Side-chain swaps in an antibody Fv directed at ribosome-binding factor A

The target is ribosome-binding factor A, a bacterial protein involved in maturation of the small ribosomal subunit, here from the Terrabacteria group. The site centers on a loop rich in charged residues, together with the helix leading into it, a second loop and a neighboring helix.

Target sequence: MPKSYRKERLNELFWQEINSIVLYELSDPRVVDVGVTTVNVAPDLATARVFITPLYSDVDIKSVLKGLNAAQGYIRSQLARRIKIRHIPELVFKIDNIYLEAQRVDAILDALPSTDQTLSPEGEEGSIRV

Starting Fv: VH: EVQLVESGGGLVQPGGSLRLSCAASGFTISSYIIHWVRQAPGKGLEWVAAIYTRRGATYYADSVKGRFTISADTSKNTAYLQMNSLRAEDTAVYYCSRSDRYSGLDVWGQGTLVTVSS VL: DIQMTQSPSSLSASVGDRVTITCRASQDIDDVLAWYQQKPGKAPKLLIYSADSLQSGVPSRFSGSRSGTDFTLTISSLQPEDFATYYCQQYFVFSFTFGQGTKVEIK

Co-folded model of the target and the binder:
Amino acid sequence: MPKSYRKERLNELFWQEINSIVLYELSDPRVVDVGVTTVNVAPDLATARVFITPLYSDVDIKSVLKGLNAAQGYIRSQLARRIKIRHIPELVFKIDNIYLEAQRVDAILDALPSTDQTLSPEGEEGSIRV
Amino acid sequence: EVQLVESGGGLVQPGGSLRLSCAASGFTISSYIIHWVRQAPGKGLEWVAAIYTRRGATYYADSVKGRFTISADTSKNTAYLQMNSLRAEDTAVYYCSRSDRYSGLDVWGQGTLVTVSS
Amino acid sequence: DIQMTQSPSSLSASVGDRVTITCRASQDIDDVLAWYQQKPGKAPKLLIYSADSLQSGVPSRFSGSRSGTDFTLTISSLQPEDFATYYCQQYFVFSFTFGQGTKVEIK
């Protein structure tokens, strides 16, 4: 039978769950205003690269990585409850500098009331979303 | 002067409802996370709920989920706690407080007493 | 939820004494811990944040330290205005949780 976890589906599932944890469960001031742009799970499931963007210009990028690394145990524990696989990969956090300017503009626009949004790659027409 | 002022406390019967207000002055609530923390008579501090309007996020302690709703009106610089289905164990002084990205709860109001008694 | 176990629950001390209060987190919270002072009938007051950073306006006789998941508040020379209840609090993940408090009384 075909594999139950294709790489692209696994990346999307990890993105969904990690982004939710970072946005809504972590309260450490170092990481309150960051989001996850993409996740790339290694083929052997040993590691997952997690790309992070600050949501606002006043976020201290250096402290973000420190705070996320401090939260790795918590995040992996929550993922183990939510994703049914044998091994939760080690998370390697990276700042998404290439996406930062475009995603930051989109995130600001998405946070405003009654904004006319440009769609992310998978959503409605013409914008990028977090 | 940075200040938080709670109001709306009072006596209510079990199963009743009450709405607390937290008026902020000297700062804009949208720049901070606003919290409610309660303290039953003679007891310790218990965190209840928080709102971060910058992201539209709300957070609740398990003991109040489904019964309490935190909200804010940024045009009035005021946060609210709607308390429904009140129980005797909700009797407490309710404090409003704030946090920023650098510290814990750095500003507190004076508290407002909620008594739930039949 | 992350449990914060505070000890002792009360202590008696004299003016000038060195006072130590401890707080243990049930899991790793890095240094994302605060200490508060509360006097009867008053709101809590932030003393220490980030485990060891002194809040503006707080006397330098207050200090905080961390060893793993164990956190300590120290008052180097107790003053009459320091008789109060002290709470630790983690703000690493929601829900925020407090220790049960330590009442510091005059001997």

The binder's heavy and light chains are marked HC and LC, and each is numbered sequentially rather than by an antibody convention. Every mutant is compared with the reference, the best design up to that point. Nothing here is measured experimentally: all structures and binding effects are computed predictions.

(1) LC F92L alters CDR-L3, where Phe92 rests against target Ala70 and Ala71 and hydrogen-bonds through its backbone to target Ser27 and Asp28. The swap is predicted to diminish binding sharply, and the starting design remains the reference. The mutant cannot be placed reliably on the target. Leucine offers the same backbone groups, so the broad ring is probably needed to cover the helix surface and steady the loop.

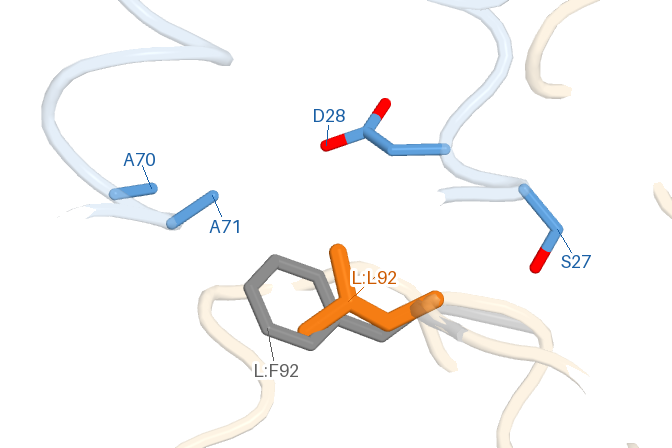
LC F92L overlaid on the reference pose near target Ser27, Asp28, Ala70 and Ala71, with the old side chain gray, the new one orange and target residues blue. Here and below, any dashes link polar atoms that lie close in one sampled model; only those that persist from model to model count as bonds in the text.

(2) HC R101N replaces a CDR-H3 arginine that forms salt bridges with target Asp33 and Asp58 and lies against Pro29 and Asp33. Predicted binding is much weaker, and the swap is dropped. No dependable binding geometry emerges. Asparagine is short and neutral, and presumably cannot reach or offset the two carboxylates.

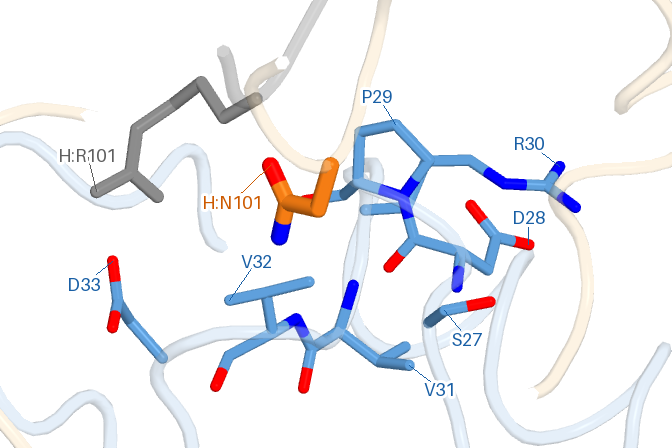
HC R101N overlaid on the reference pose, alongside target Ser27 through Asp33.

(3) HC Y52A acts on CDR-H2, where Tyr52 contacts target Val32 and Asp33 and hydrogen-bonds to the latter. The modelled interface deteriorates severely, so Tyr52 stays. The position of the Fv becomes uncertain. Alanine removes both ring and hydroxyl, and this mutant cannot tell which matters more.

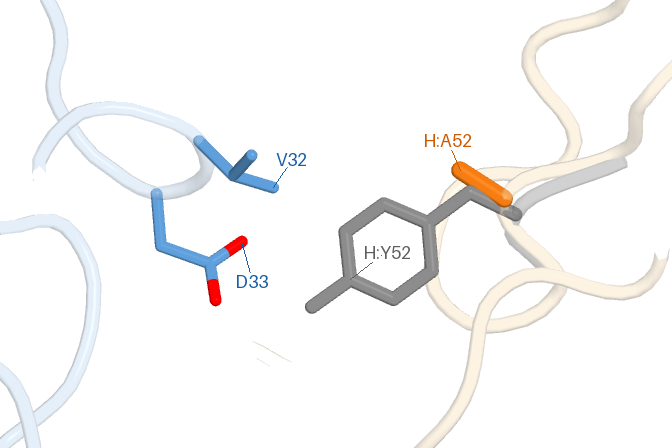
HC Y52A overlaid on the reference pose beside target Val32 and Asp33.

(4) HC S99R changes a CDR-H3 serine that has no persistent contact with the target. Predicted binding is greatly reduced, and the reference is unchanged. The mutant settles into no trustworthy pose. Lost contacts cannot explain this, but a long, charged side chain may crowd the interface or distort CDR-H3.

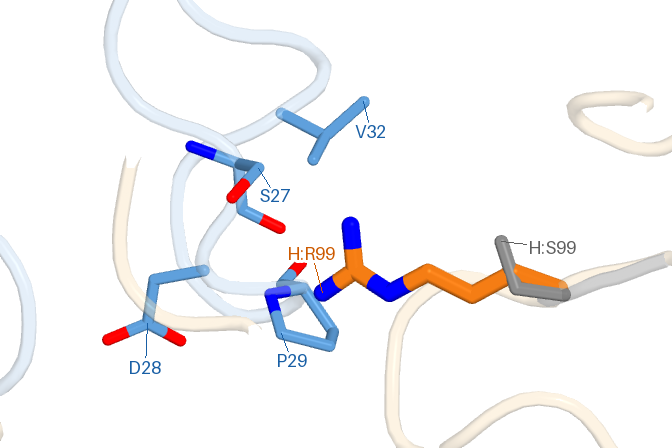
HC S99R overlaid on the reference pose near target Ser27, Asp28, Pro29 and Val32.

(5) LC F96L exchanges a CDR-L3 ring that leans on target Ser27. The modelled interaction gets stronger, and this mutant becomes the reference. Leu96 only grazes Ser27, while HC Ala57 loses contact with target Tyr24 and HC Arg101 stops lying against target Asp33. These losses do not account for the gain. A smaller side chain may let the target loop seat more comfortably.

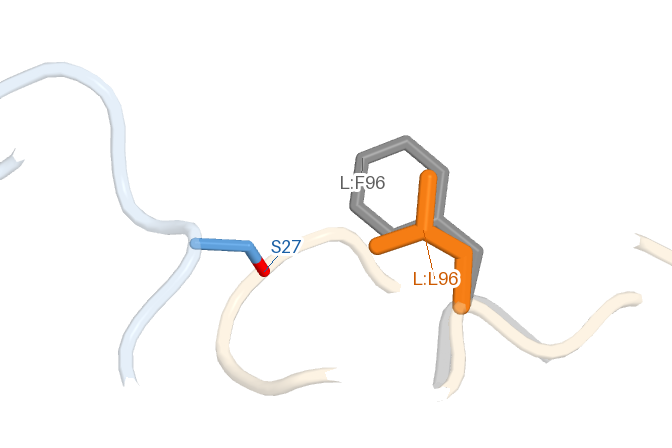
LC F96L next to target Ser27.

(6) LC D30N removes the charge from a CDR-L1 aspartate that pairs with target Arg30 and touches Ala70. The swap is predicted to boost binding and is carried forward. Asn30 keeps the Ala70 contact, and target Arg30 now forms a salt bridge with LC Asp31 and a backbone-to-backbone hydrogen bond with HC Arg101. LC Phe92 gives up its Ala70 contact and its backbone bond to target Asp28. The salt bridge thus moves one residue along, perhaps into a better geometry.

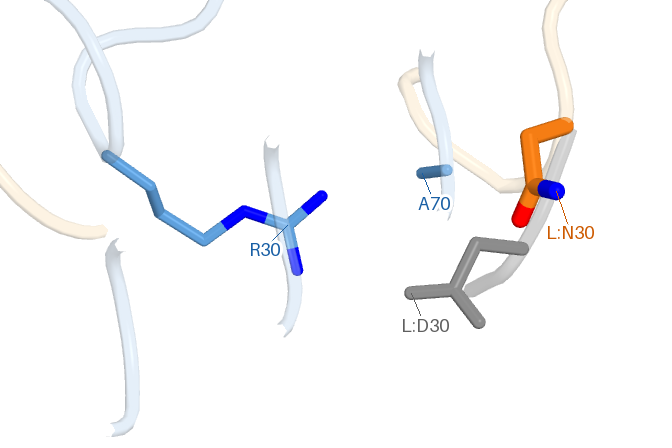
LC D30N with target Arg30 and Ala70.

(7) HC R55N/R101K changes two arginines. In CDR-H2, Arg55 touches target Leu23 and hydrogen-bonds to the backbone of Leu23 and Val32, while Arg101 bridges target Asp33 and Asp58 and shares a backbone bond with Arg30. Predicted binding is improved, and both swaps enter the reference. The pose shifts, leaving Asn55 in only marginal contact with Leu23 and Val32, while Lys101 retains both salt bridges. Neither swap can be credited alone. Set beside mutant 2, the result suggests that position 101 needs length and positive charge, which either basic residue supplies.

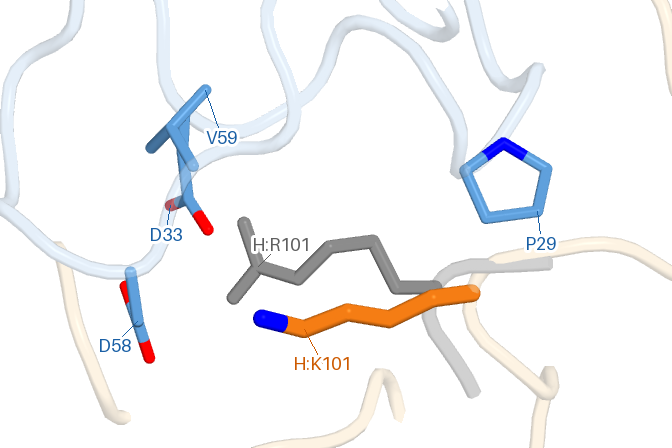
HC R101K with target Pro29, Asp33, Asp58 and Val59.

(8) LC L96Y puts an aromatic residue where leucine just brushes target Ser27. The modelled interaction gets far weaker, and Leu96 is retained. Tyr96 presses on Ser27 and hydrogen-bonds to its backbone, and the pose shifts. Leucine outperforms both phenylalanine and tyrosine here, which suggests that space is limited and that the added bond does not repay the displacement.

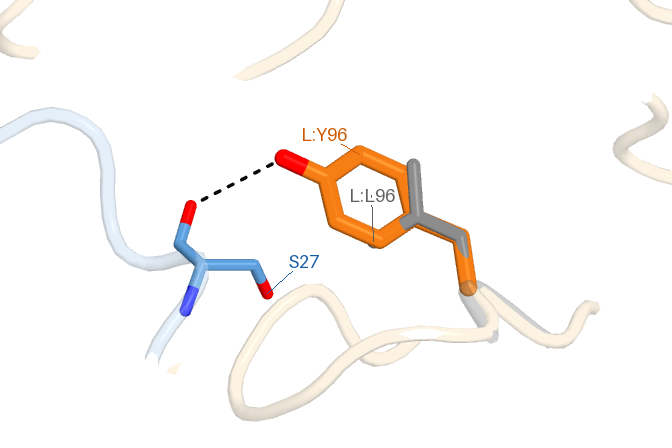
LC L96Y near target Ser27, with the previous binder overlaid on the new pose.

(9) HC Y59D replaces a CDR-H2 tyrosine that lies against target Tyr24 and hydrogen-bonds to the backbone of Leu23. Predicted binding is essentially unchanged, and the reference keeps Tyr59. Asp59 makes no lasting contact with the target. The tyrosine's interactions therefore appear to contribute little net benefit, despite looking favorable.

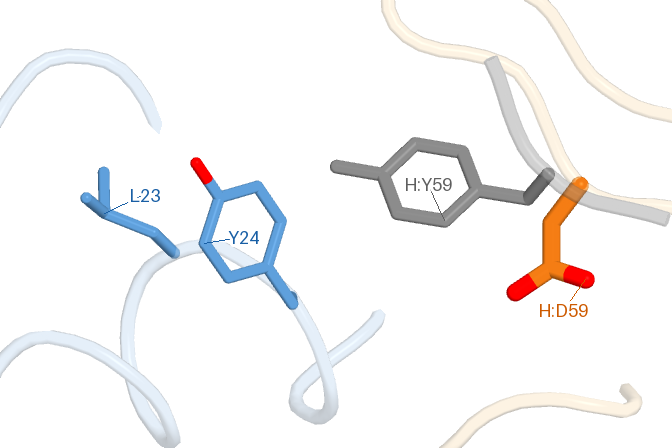
HC Y59D beside target Leu23 and Tyr24.

(10) LC V32F enlarges a CDR-L1 valine that sits against target Asp28. The modelled interface deteriorates drastically, and the swap is discarded. No reliable arrangement of the complex is found. Valine is already in contact with the target loop, so a phenyl ring probably has no room.

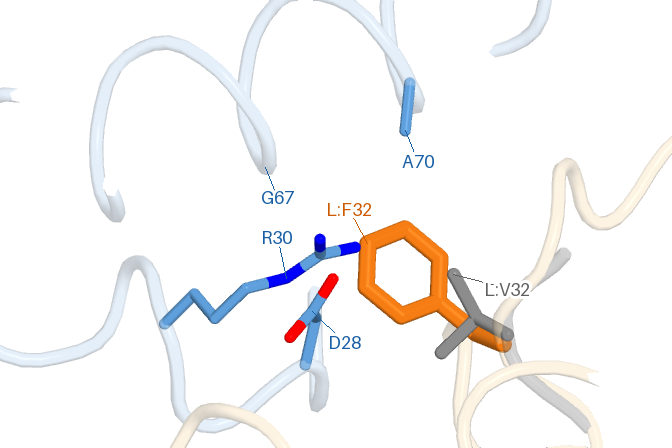
LC V32F overlaid on the reference pose near target Asp28, Arg30, Gly67 and Ala70.

(11) HC D100Y alters a CDR-H3 aspartate that scarcely reaches target Pro29. Predicted binding is weaker, so Asp100 remains. Tyr100 is equally remote from Pro29, but the adjacent HC Lys101 loses its salt bridge with target Asp33. The effect is probably indirect, with Asp100 helping to hold the loop so that the lysine meets its partner.

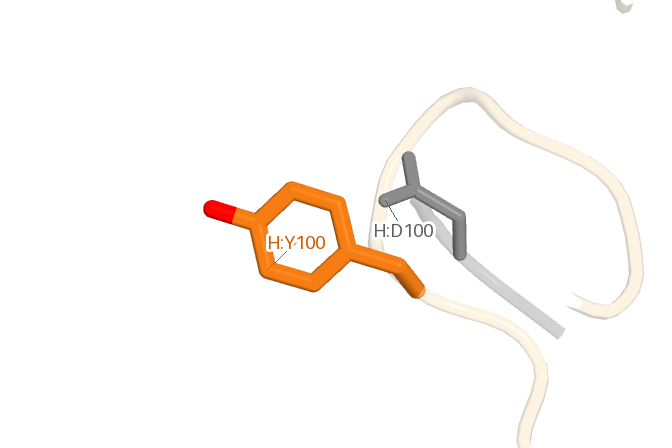
HC D100Y, with no target residue close enough to be drawn.

(12) LC Y91Q replaces a CDR-L3 tyrosine that rests on target Pro29 and hydrogen-bonds through its backbone to Ser27 and Asp28. This is predicted to diminish binding substantially, and the reference stands. Gln91 preserves both backbone bonds but loses the Pro29 contact, which HC Lys101 picks up as the pose shifts. Aromatic rings stack well on proline, and a flexible polar side chain is likely a poor substitute.

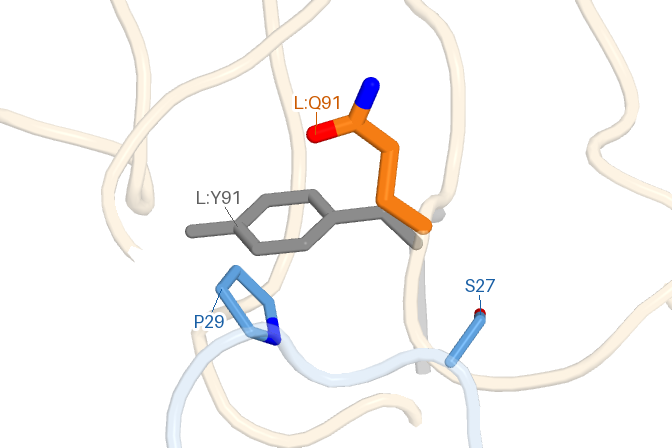
LC Y91Q with target Ser27 and Pro29.

(13) LC F94S shrinks a CDR-L3 residue that covers target Leu26 and Ser27 and shares a backbone hydrogen bond with Glu25. Predicted binding is reduced by a wide margin, and Phe94 is kept. Ser94 maintains the Glu25 bond and adds one from its backbone to Ser27, but LC Tyr91, Phe92 and Val93 all lose their backbone bonds to that serine. The ring seems to hold Ser27 where this network can form.

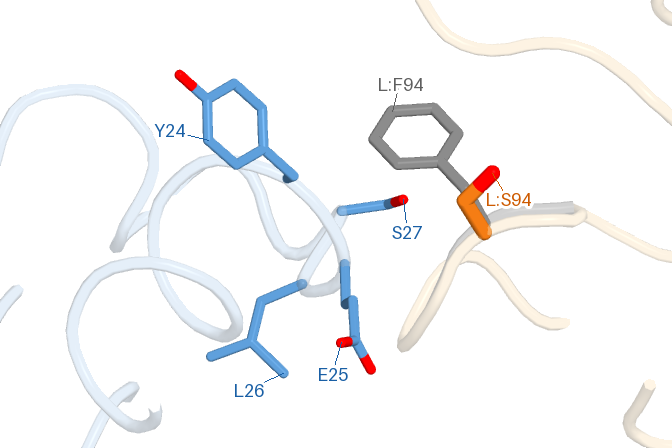
LC F94S alongside target Tyr24, Glu25, Leu26 and Ser27.

(14) HC A57L lengthens a CDR-H2 alanine that has no steady target contact in the reference. The modelled interface improves, and the swap is adopted. Leu57 reaches target Leu23 and Tyr24. It probably fills a gap beside these side chains and shields their nonpolar surface from water.

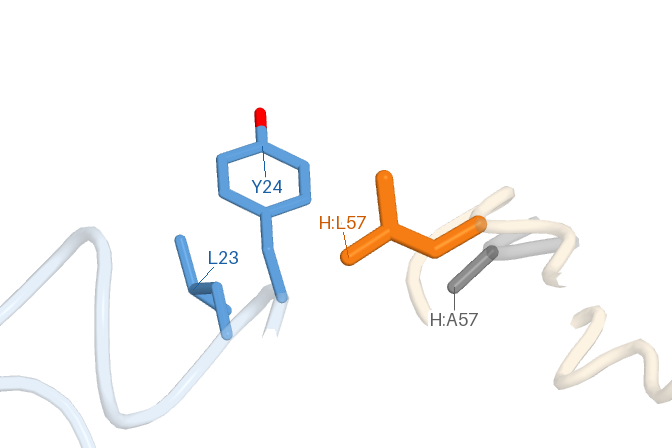
HC A57L with target Leu23 and Tyr24.

The best design overall is mutant 14, which carries HC R55N/A57L/R101K and LC D30N/F96L. Its predicted binding is much stronger than that of the starting Fv, and its interface is modelled with confidence.

Final Fv: VH: EVQLVESGGGLVQPGGSLRLSCAASGFTISSYIIHWVRQAPGKGLEWVAAIYTRNGLTYYADSVKGRFTISADTSKNTAYLQMNSLRAEDTAVYYCSRSDKYSGLDVWGQGTLVTVSS VL: DIQMTQSPSSLSASVGDRVTITCRASQDINDVLAWYQQKPGKAPKLLIYSADSLQSGVPSRFSGSRSGTDFTLTISSLQPEDFATYYCQQYFVFSLTFGQGTKVEIK

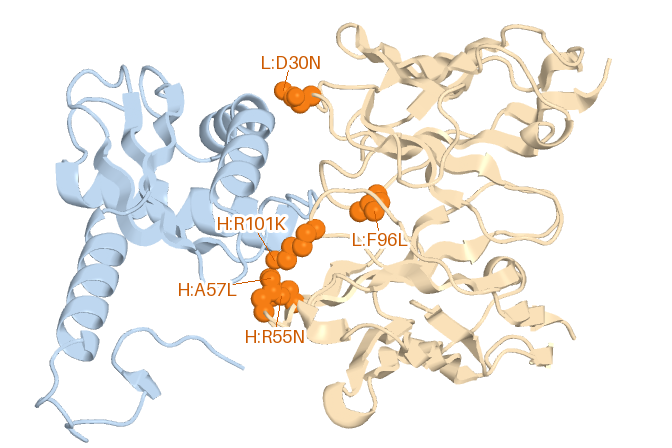
The final complex, with the target pale blue, the binder pale orange and side chains that differ from the start shown as orange spheres.

The predictions favor a binder whose CDR-L3 backbone hydrogen-bonds along target Glu25 to Asp28, supported by aromatic side chains. In the final model LC Tyr91 lies on target Pro29, LC Phe92 on Ala71 and Tyr74, and LC Phe94 on Leu26 and Ser27. The acidic patch at target Asp33 and Asp58 calls for long, basic residues: HC Lys101 pairs with Asp33, and the untested HC Arg54 with both. HC Tyr52 adds a ring and a hydrogen bond at target Val32 and Asp33. Leucine at HC 57 suits target Leu23 and Tyr24, and a neutral amide at LC 30 leaves target Arg30 to pair with LC Asp31.

The same predictions argue against removing those four rings or the charge at HC 101. They also disfavor bulky side chains at LC 32, LC 96, HC 99 and HC 100, even where the existing residue hardly contacts the target. HC 59 is more tolerant, accepting aspartate with little change in predicted binding.